The binder covers a mixed surface of a bacterial DUF2442 domain-containing protein: a helical patch rich in phenylalanine, an exposed strand edge with acidic residues at either end, and nearby loops. The binder is a nanobody (VHH) of 126 residues, numbered sequentially along the chain rather than by an antibody scheme. All structures here are computed, as is every judgment of whether an edit helps or harms binding; nothing is measured.

Target sequence: MKFHKVKDVSALSNLRLNIQFTNGTTKIYDVAPLMQRFSVFKILGDEALFRDVKVEQGGYGIVWNDDLDLSCDEL

Starting binder: QVQLVESGGGLVQAGDSLRLSCAASGRTSSINYMAWFRQAPGKEREFVAAINWNRGRTYYADSVRGRFTISKDNAKNTVNLRMNSLKSEDTAIYYCAALTIGATALIRQADAYDYWGQGTQVTVSS

At the start, the binder's CDR3 loop lies against target Leu34, Phe38, Val40 and Phe41, and its backbone hydrogen-bonds along the strand at Asp69 and Ser71. CDR1 and CDR2 gather around target Asp73. Each mutant is built on, and compared with, the current lead, the best design so far.

## Mutant 1

Once p.Ser29Asp/p.Arg55Trp/p.Thr100Asp/p.Arg108Lys is introduced, the predicted interaction with the target strengthens. In CDR2, Arg55 rests against target Phe3 and Tyr60; tryptophan keeps these neighbours and also covers Ser71, Cys72 and Asp73. Binder Asn32 gains a hydrogen bond to Asp73. Asp29 only grazes target Lys2, Asp100 grazes Glu74 as threonine does, and position 108 still has no lasting contact. A broad ring filling an aromatic corner is a plausible explanation, though no edit is isolated. All four carry forward in the current lead.

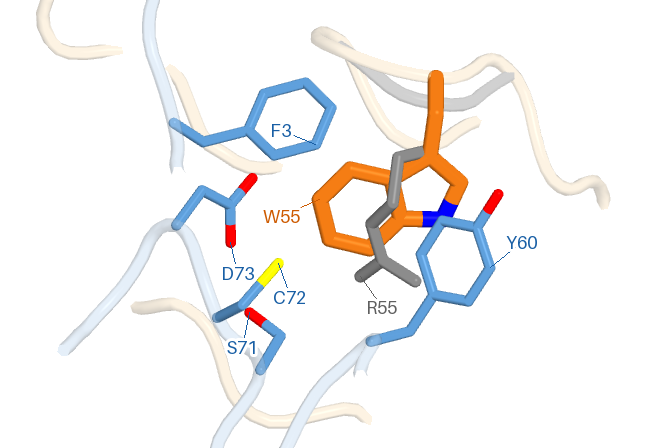
Binder p.Arg55Trp beside target Phe3, Tyr60, Ser71, Cys72 and Asp73, with the old side chain gray, the new one orange and target residues blue. Throughout, dashed lines are the polar contacts of just the one model drawn; the text follows the consensus of the predictions, so the two can differ.

## Mutant 2

Annotation for p.Leu106Lys/p.Asp114Trp: predicted to be strongly affinity-reducing. In the current lead's CDR3, Leu106 nestles against target Phe38 and Phe41, and Asp114 forms a salt bridge with target Arg37. The mutant cannot be placed reliably, so its contacts are unknown. Putting a charge in a hydrophobic patch and removing an ion pair could each be costly.

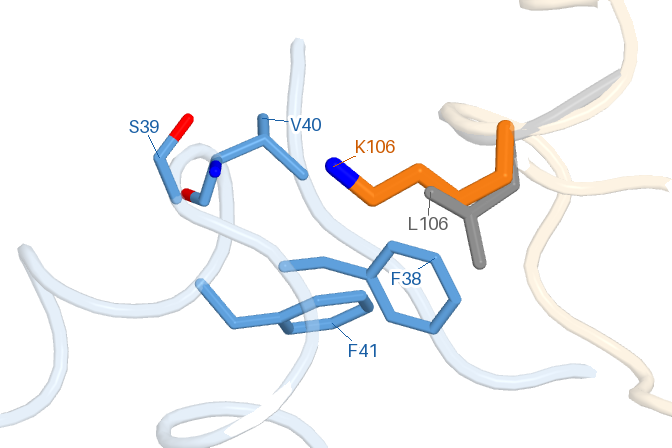
Binder p.Leu106Lys, overlaid on the earlier design's pose, with target Phe38, Ser39, Val40 and Phe41.

## Mutant 3

The edit p.Arg57Lys leaves the nanobody a weaker binder in the model. Arg57 in CDR2 forms a salt bridge with target Glu56, whereas lysine holds no lasting contact; binder Thr104 also loses its packing against Asp69. Charge alone seems insufficient, perhaps because the bridge needs arginine's reach and broad guanidinium group.

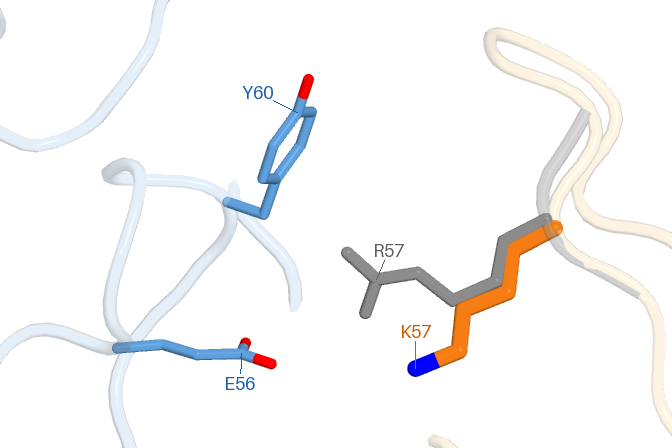
Binder p.Arg57Lys near target Glu56 and Tyr60.

## Mutant 4

Checked p.Arg57Thr in silico; looks like a major binder downgrade. Short, neutral threonine cannot bridge to target Glu56, and binder Trp55 loses contact with Asp73. The larger drop than with lysine suggests that both length and positive charge count here.

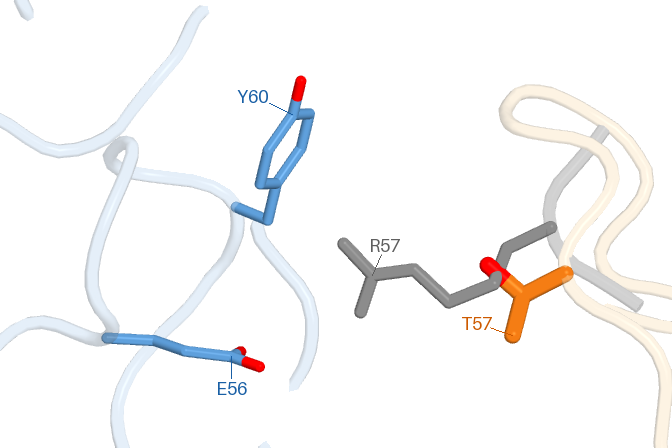
Binder p.Arg57Thr near target Glu56 and Tyr60.

## Mutant 5

For the p.Asp100Gly/p.Leu106Ile variant, predicted binding deteriorates. Glycine gives up Asp100's faint contact with target Glu74 and may loosen CDR3. Isoleucine, which branches closer to the backbone than leucine, still meets target Phe38 but misses Phe41. Shape may matter as well as hydrophobicity, though either edit could be responsible.

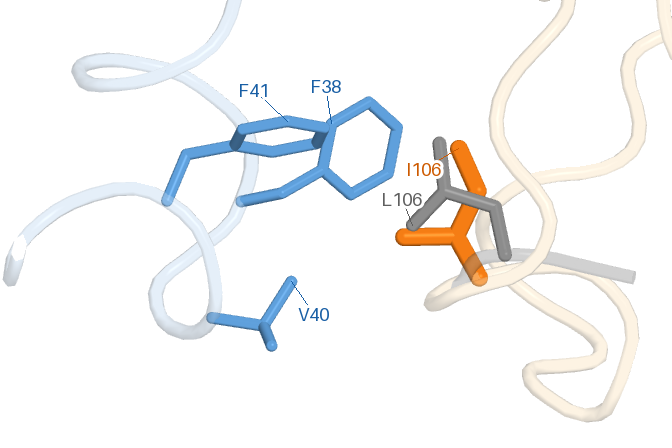
Binder p.Leu106Ile with target Phe38, Val40 and Phe41.

## Mutant 6

The computed outcome of p.Asn32Asp/p.Trp53Leu/p.Leu106Tyr/p.Asp114Tyr is a large loss of binding. No trustworthy complex emerges. In the current lead, Asn32 hydrogen-bonds to target Asp73, which an aspartate would tend to repel, while Trp53 only brushes Lys2. The tyrosines add bulk beside the target's phenylalanines and remove the acid paired with Arg37. The blame cannot be divided.

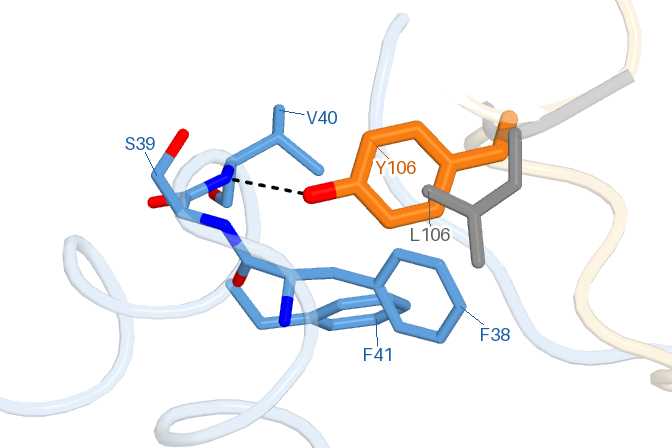
Binder p.Leu106Tyr with target Phe38, Ser39, Val40 and Phe41.

## Mutant 7

Once p.Gly102Arg/p.Ala105Tyr is introduced, the modelled interaction weakens sharply, and the binder's position becomes uncertain. Gly102 in the current lead pairs backbone to backbone with target Ser71 and also hydrogen-bonds to Glu74; Ala105 sits against Val40. This stretch of CDR3 runs close to the target and probably lacks room for one or both large side chains.

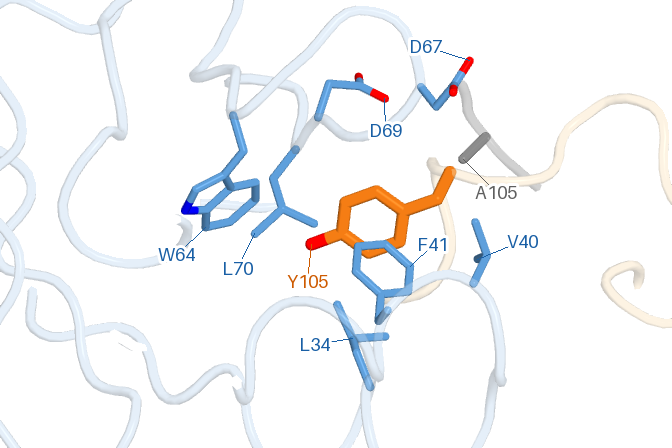
Binder p.Ala105Tyr, overlaid on the earlier design's pose, with target Leu34, Val40, Phe41, Trp64, Asp67, Asp69 and Leu70.

## Mutant 8

Annotation for p.Ala103Pro: strongly affinity-reducing by prediction. Ala103 tucks against target Phe41, between binder residues whose backbones bond to the target strand. With proline, no dependable binding arrangement is found. Its ring restricts the backbone and removes an amide hydrogen, which may spoil that alignment.

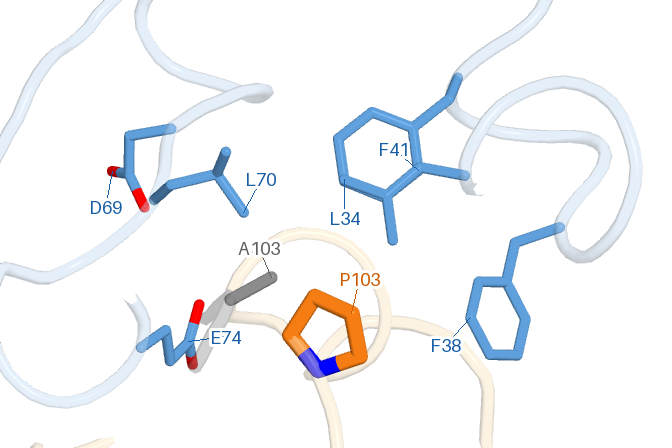
Binder p.Ala103Pro with target Leu34, Phe38, Phe41, Asp69, Leu70 and Glu74.

## Mutant 9

The pair p.Asn32Gln/p.Leu106Met is expected to leave the nanobody a much weaker binder. Both edits are conservative, yet the complex cannot be modelled with confidence. The longer glutamine may misplace the amide that bonds to target Asp73, and flexible methionine may fit Phe38 and Phe41 less snugly than leucine.

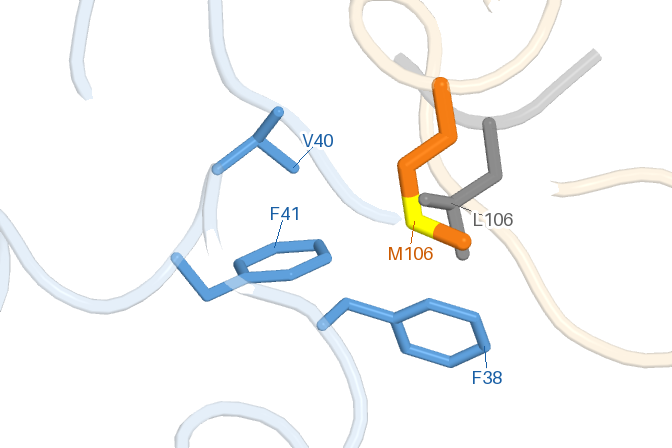
Binder p.Leu106Met with target Phe38, Val40 and Phe41.

## Mutant 10

Checked p.Ile101Lys/p.Gly102Tyr/p.Ala103Arg/p.Leu106Trp in silico; looks like a severe binder downgrade. The new contacts cannot be read, since the placement is unreliable. Charges replace Ile101, which lies against target Leu34 and Phe38, and Ala103, next to Phe41. Large rings replace the strand-pairing Gly102 and Leu106. Crowding and buried charge are both plausible causes.

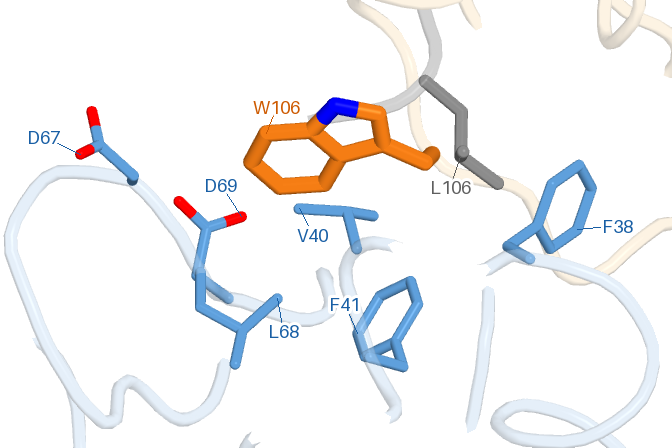
Binder p.Leu106Trp with target Phe38, Val40, Phe41, Asp67, Leu68 and Asp69.

## Mutant 11

For the p.Asn52Asp/p.Trp55Arg/p.Arg57Lys/p.Ile101Val variant, predicted binding deteriorates greatly. Asp52 trades a hydrogen bond to target Asp73 for a nearby like charge, and binder Asn32 lets go of Asp73 too. Arg55 keeps target Phe3 and Tyr60, bonding to the latter's backbone, but no longer covers Ser71 through Asp73. Lys57 drops the Glu56 bridge, and Val101 meets Phe38 without Leu34. Only the lysine has been tried alone; disruption around Asp73 probably adds to its cost.

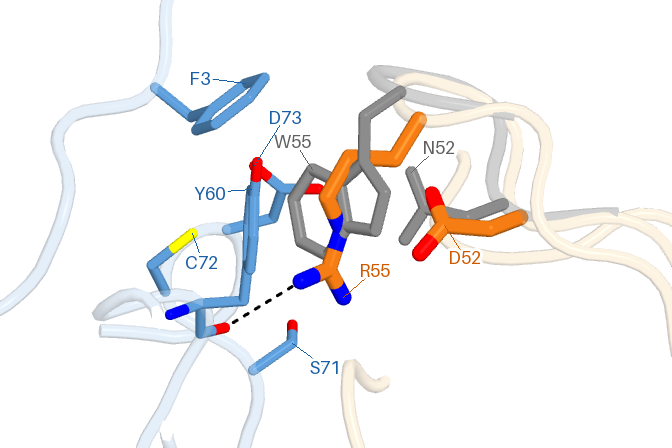
Binder p.Trp55Arg and p.Asn52Asp with target Phe3, Tyr60, Ser71, Cys72 and Asp73.

## Mutant 12

The predicted outcome of p.Gly102Asn/p.Asp114Phe is a heavy loss of binding, with no well-defined complex. Asparagine adds a side chain where the binder's backbone meets target Ser71, and phenylalanine cannot form the salt bridge to Arg37. Every replacement at either position has fared badly, but always alongside other edits.

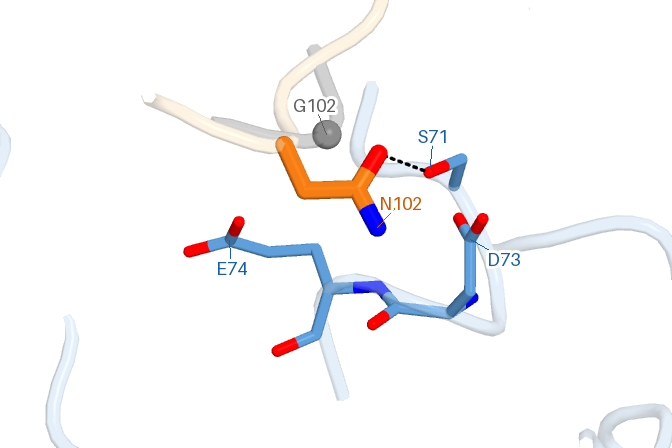
Binder p.Gly102Asn with target Ser71, Asp73 and Glu74.

## Mutant 13

Once p.Ala105Asn is introduced, the computed interaction weakens markedly. Position 105 leaves target Val40, hydrogen-bonds to the backbone of Asp67, and bonds through its own backbone to Asp69. Binder Asp100 gains a salt bridge to Arg37 and Ile101 reaches Glu74, while Thr104 loses its packing against Asp69. These contacts do not readily explain the drop; a polar amide may be costly to bury here.

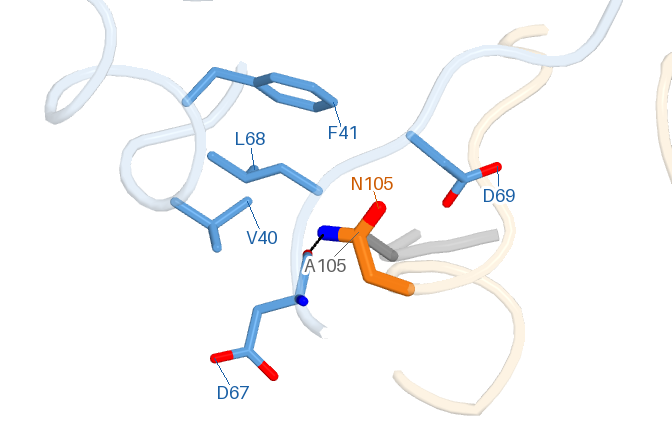
Binder p.Ala105Asn with target Val40, Phe41, Asp67, Leu68 and Asp69.

## Mutant 14

Annotation for p.Met34Val/p.Thr104Ile: predicted to be affinity-enhancing. Isoleucine gives up threonine's side-chain hydrogen bond to target Asp69 but keeps the backbone bond and the packing. Binder Tyr33 gains a hydrogen bond to Ser71, and Ala105 shifts from target Val40 to Leu68. Binder position 34, in CDR1, has no lasting target contact before or after, so any effect is probably indirect. The hydroxyl appears dispensable, although neither edit can claim the gain. Both join the current lead.

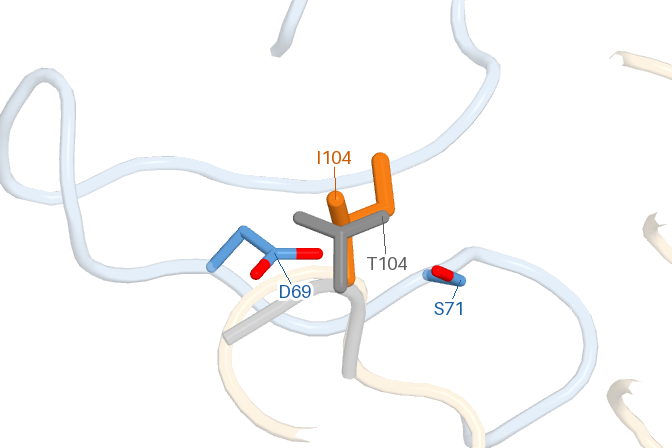
Binder p.Thr104Ile with target Asp69 and Ser71.

## Mutant 15

The edit p.Asn54Glu leaves the nanobody a far weaker binder in the model. Glutamate in CDR2 still touches target Phe3 but loses asparagine's hydrogen bond to Asp73. Binder Tyr33 releases Ser71, Trp55 releases Ser71 and Asp73, and Ala105 regains Val40. Losing the donor probably unsettles this corner, and repulsion between the acids may contribute.

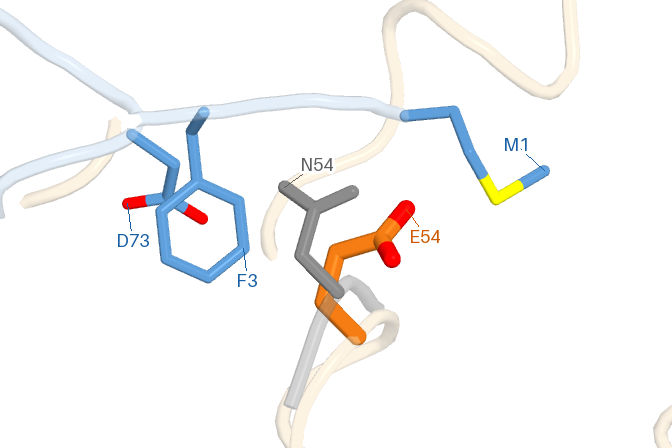
Binder p.Asn54Glu with target Met1, Phe3 and Asp73.

## Mutant 16

Checked p.Ile104Arg/p.Ala112Trp in silico; looks like a substantial binder downgrade. Arg104 keeps isoleucine's contacts and adds salt bridges to target Glu56 and Asp69, while Trp112 extends alanine's contact with Phe38 to Val40. Binder Asp100 reaches Arg37, and Ile101 reaches Glu74. However, Tyr33 and Trp55 lose target Ser71, and Ala105 loses Leu68. The added bulk may shift the binder, at a price the new contacts do not repay.

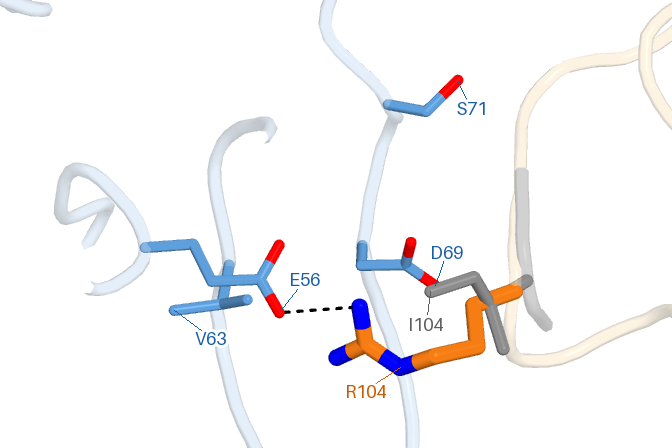
Binder p.Ile104Arg with target Glu56, Val63, Asp69 and Ser71.

## Mutant 17

For the p.Asn54Leu/p.Ile104Met variant, binding is expected to deteriorate steeply. Leucine stays against target Phe3 but cannot hydrogen-bond to Asp73, and methionine keeps only the backbone bond to Asp69. Binder Tyr33 loses Ser71, and Trp55 loses Asp73. The echo of mutant 15, this time without added charge, points to the missing amide at 54, though methionine may share the cost.

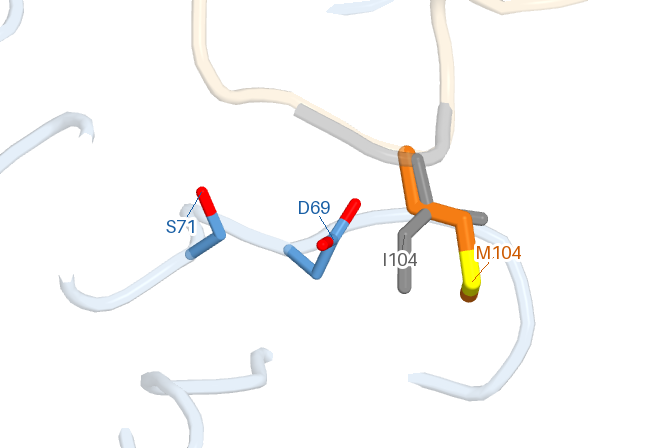
Binder p.Ile104Met with target Asp69 and Ser71.

## Mutant 18

The predicted outcome of p.Ile101Val is a gain in binding. Valine, one carbon smaller, keeps target Phe38 and gives up Leu34, while neighbouring binder Asp100 forms a salt bridge with Arg37. The trim may let CDR3 settle closer to that arginine, though the same bridge does not rescue mutants 13 and 16. Valine's presence in mutant 11 shows how companions can mask a useful edit. This mutant becomes the current lead.

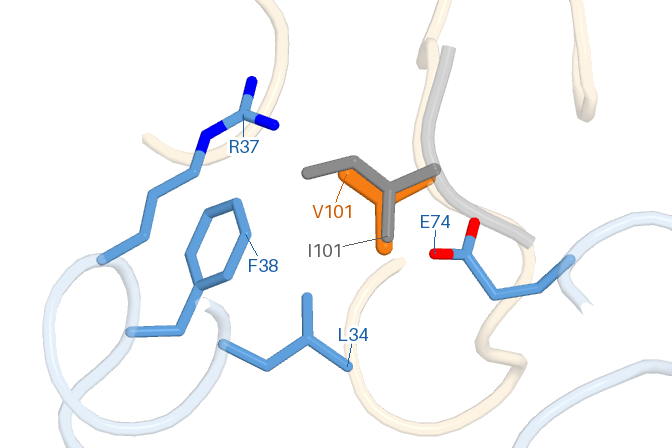
Binder p.Ile101Val with target Leu34, Arg37, Phe38 and Glu74.

## Mutant 19

Once p.Asp100Ile is introduced, the predicted interaction weakens greatly. Isoleucine forfeits the salt bridge to target Arg37 and only skims Glu74. Binder Gly102 gains a backbone hydrogen bond to Ser71 and Ala105 regains Val40, but Asn32 and Asn52 lose their bonds to Asp73, and Tyr33 loses its bond to Ser71. Asp100 may therefore help position the binder well beyond its own contact.

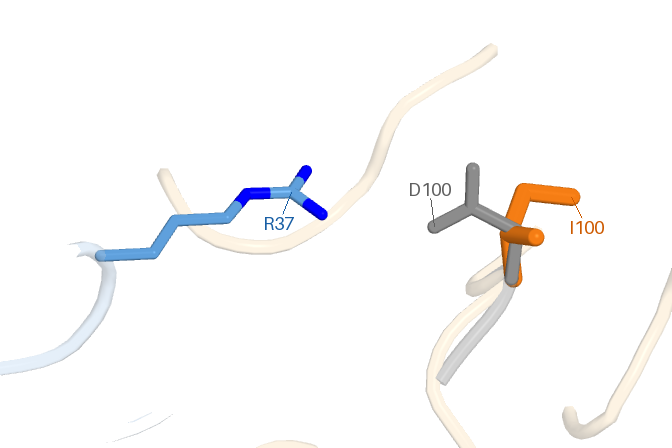
Binder p.Asp100Ile with target Arg37.

## The resulting design

The best design overall is mutant 18, which carries p.Ser29Asp/p.Met34Val/p.Arg55Trp/p.Thr100Asp/p.Ile101Val/p.Thr104Ile/p.Arg108Lys. It is predicted to bind far better than the starting nanobody, and its interface is modelled with confidence.

Final binder: QVQLVESGGGLVQAGDSLRLSCAASGRTDSINYVAWFRQAPGKEREFVAAINWNWGRTYYADSVRGRFTISKDNAKNTVNLRMNSLKSEDTAIYYCAALDVGAIALIKQADAYDYWGQGTQVTVSS

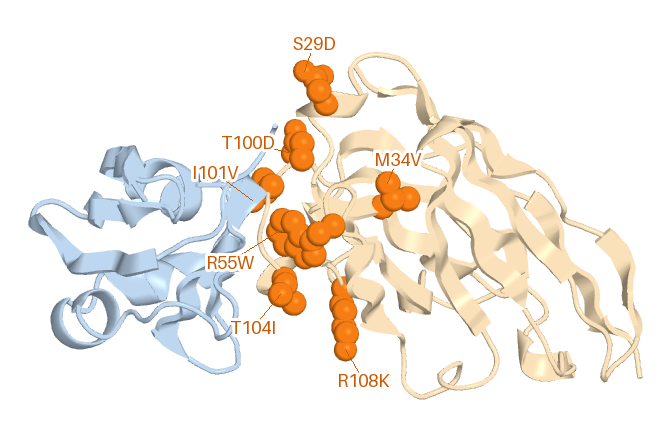
The whole final complex, with the target pale blue, the binder pale orange and side chains that differ from the start as orange spheres.

## What the predictions favor

Around target Asp73, the predictions favor neutral hydrogen-bond donors: asparagine at binder positions 32, 52 and 54. Beside them, Trp55 spreads across target Phe3, Tyr60 and Ser71 through Asp73, and Tyr33 bonds to Ser71.

Along the target strand and phenylalanine patch, they favor a compact, nonpolar CDR3. Gly102, Ile104 and Ala105 supply backbone bonds to target Ser71 and Asp69, while Val101, Ala103, Leu106 and Ala112 fit against Phe38 and Phe41. At the edges, they favor matched charges: binder Arg57 for target Glu56, and Asp100 and Asp114 for target Arg37.

Single edits argue against lysine or threonine at binder position 57, glutamate at 54, isoleucine at 100, proline at 103 and asparagine at 105. Combined edits caution, less firmly, against other acids near target Asp73, against replacing binder Gly102, Leu106 or Asp114, and against bulk or charge in the close-fitting part of CDR3. Extra contacts alone do not improve predicted binding; this target seems to reward side chains that let the existing hydrogen bonds stay aligned.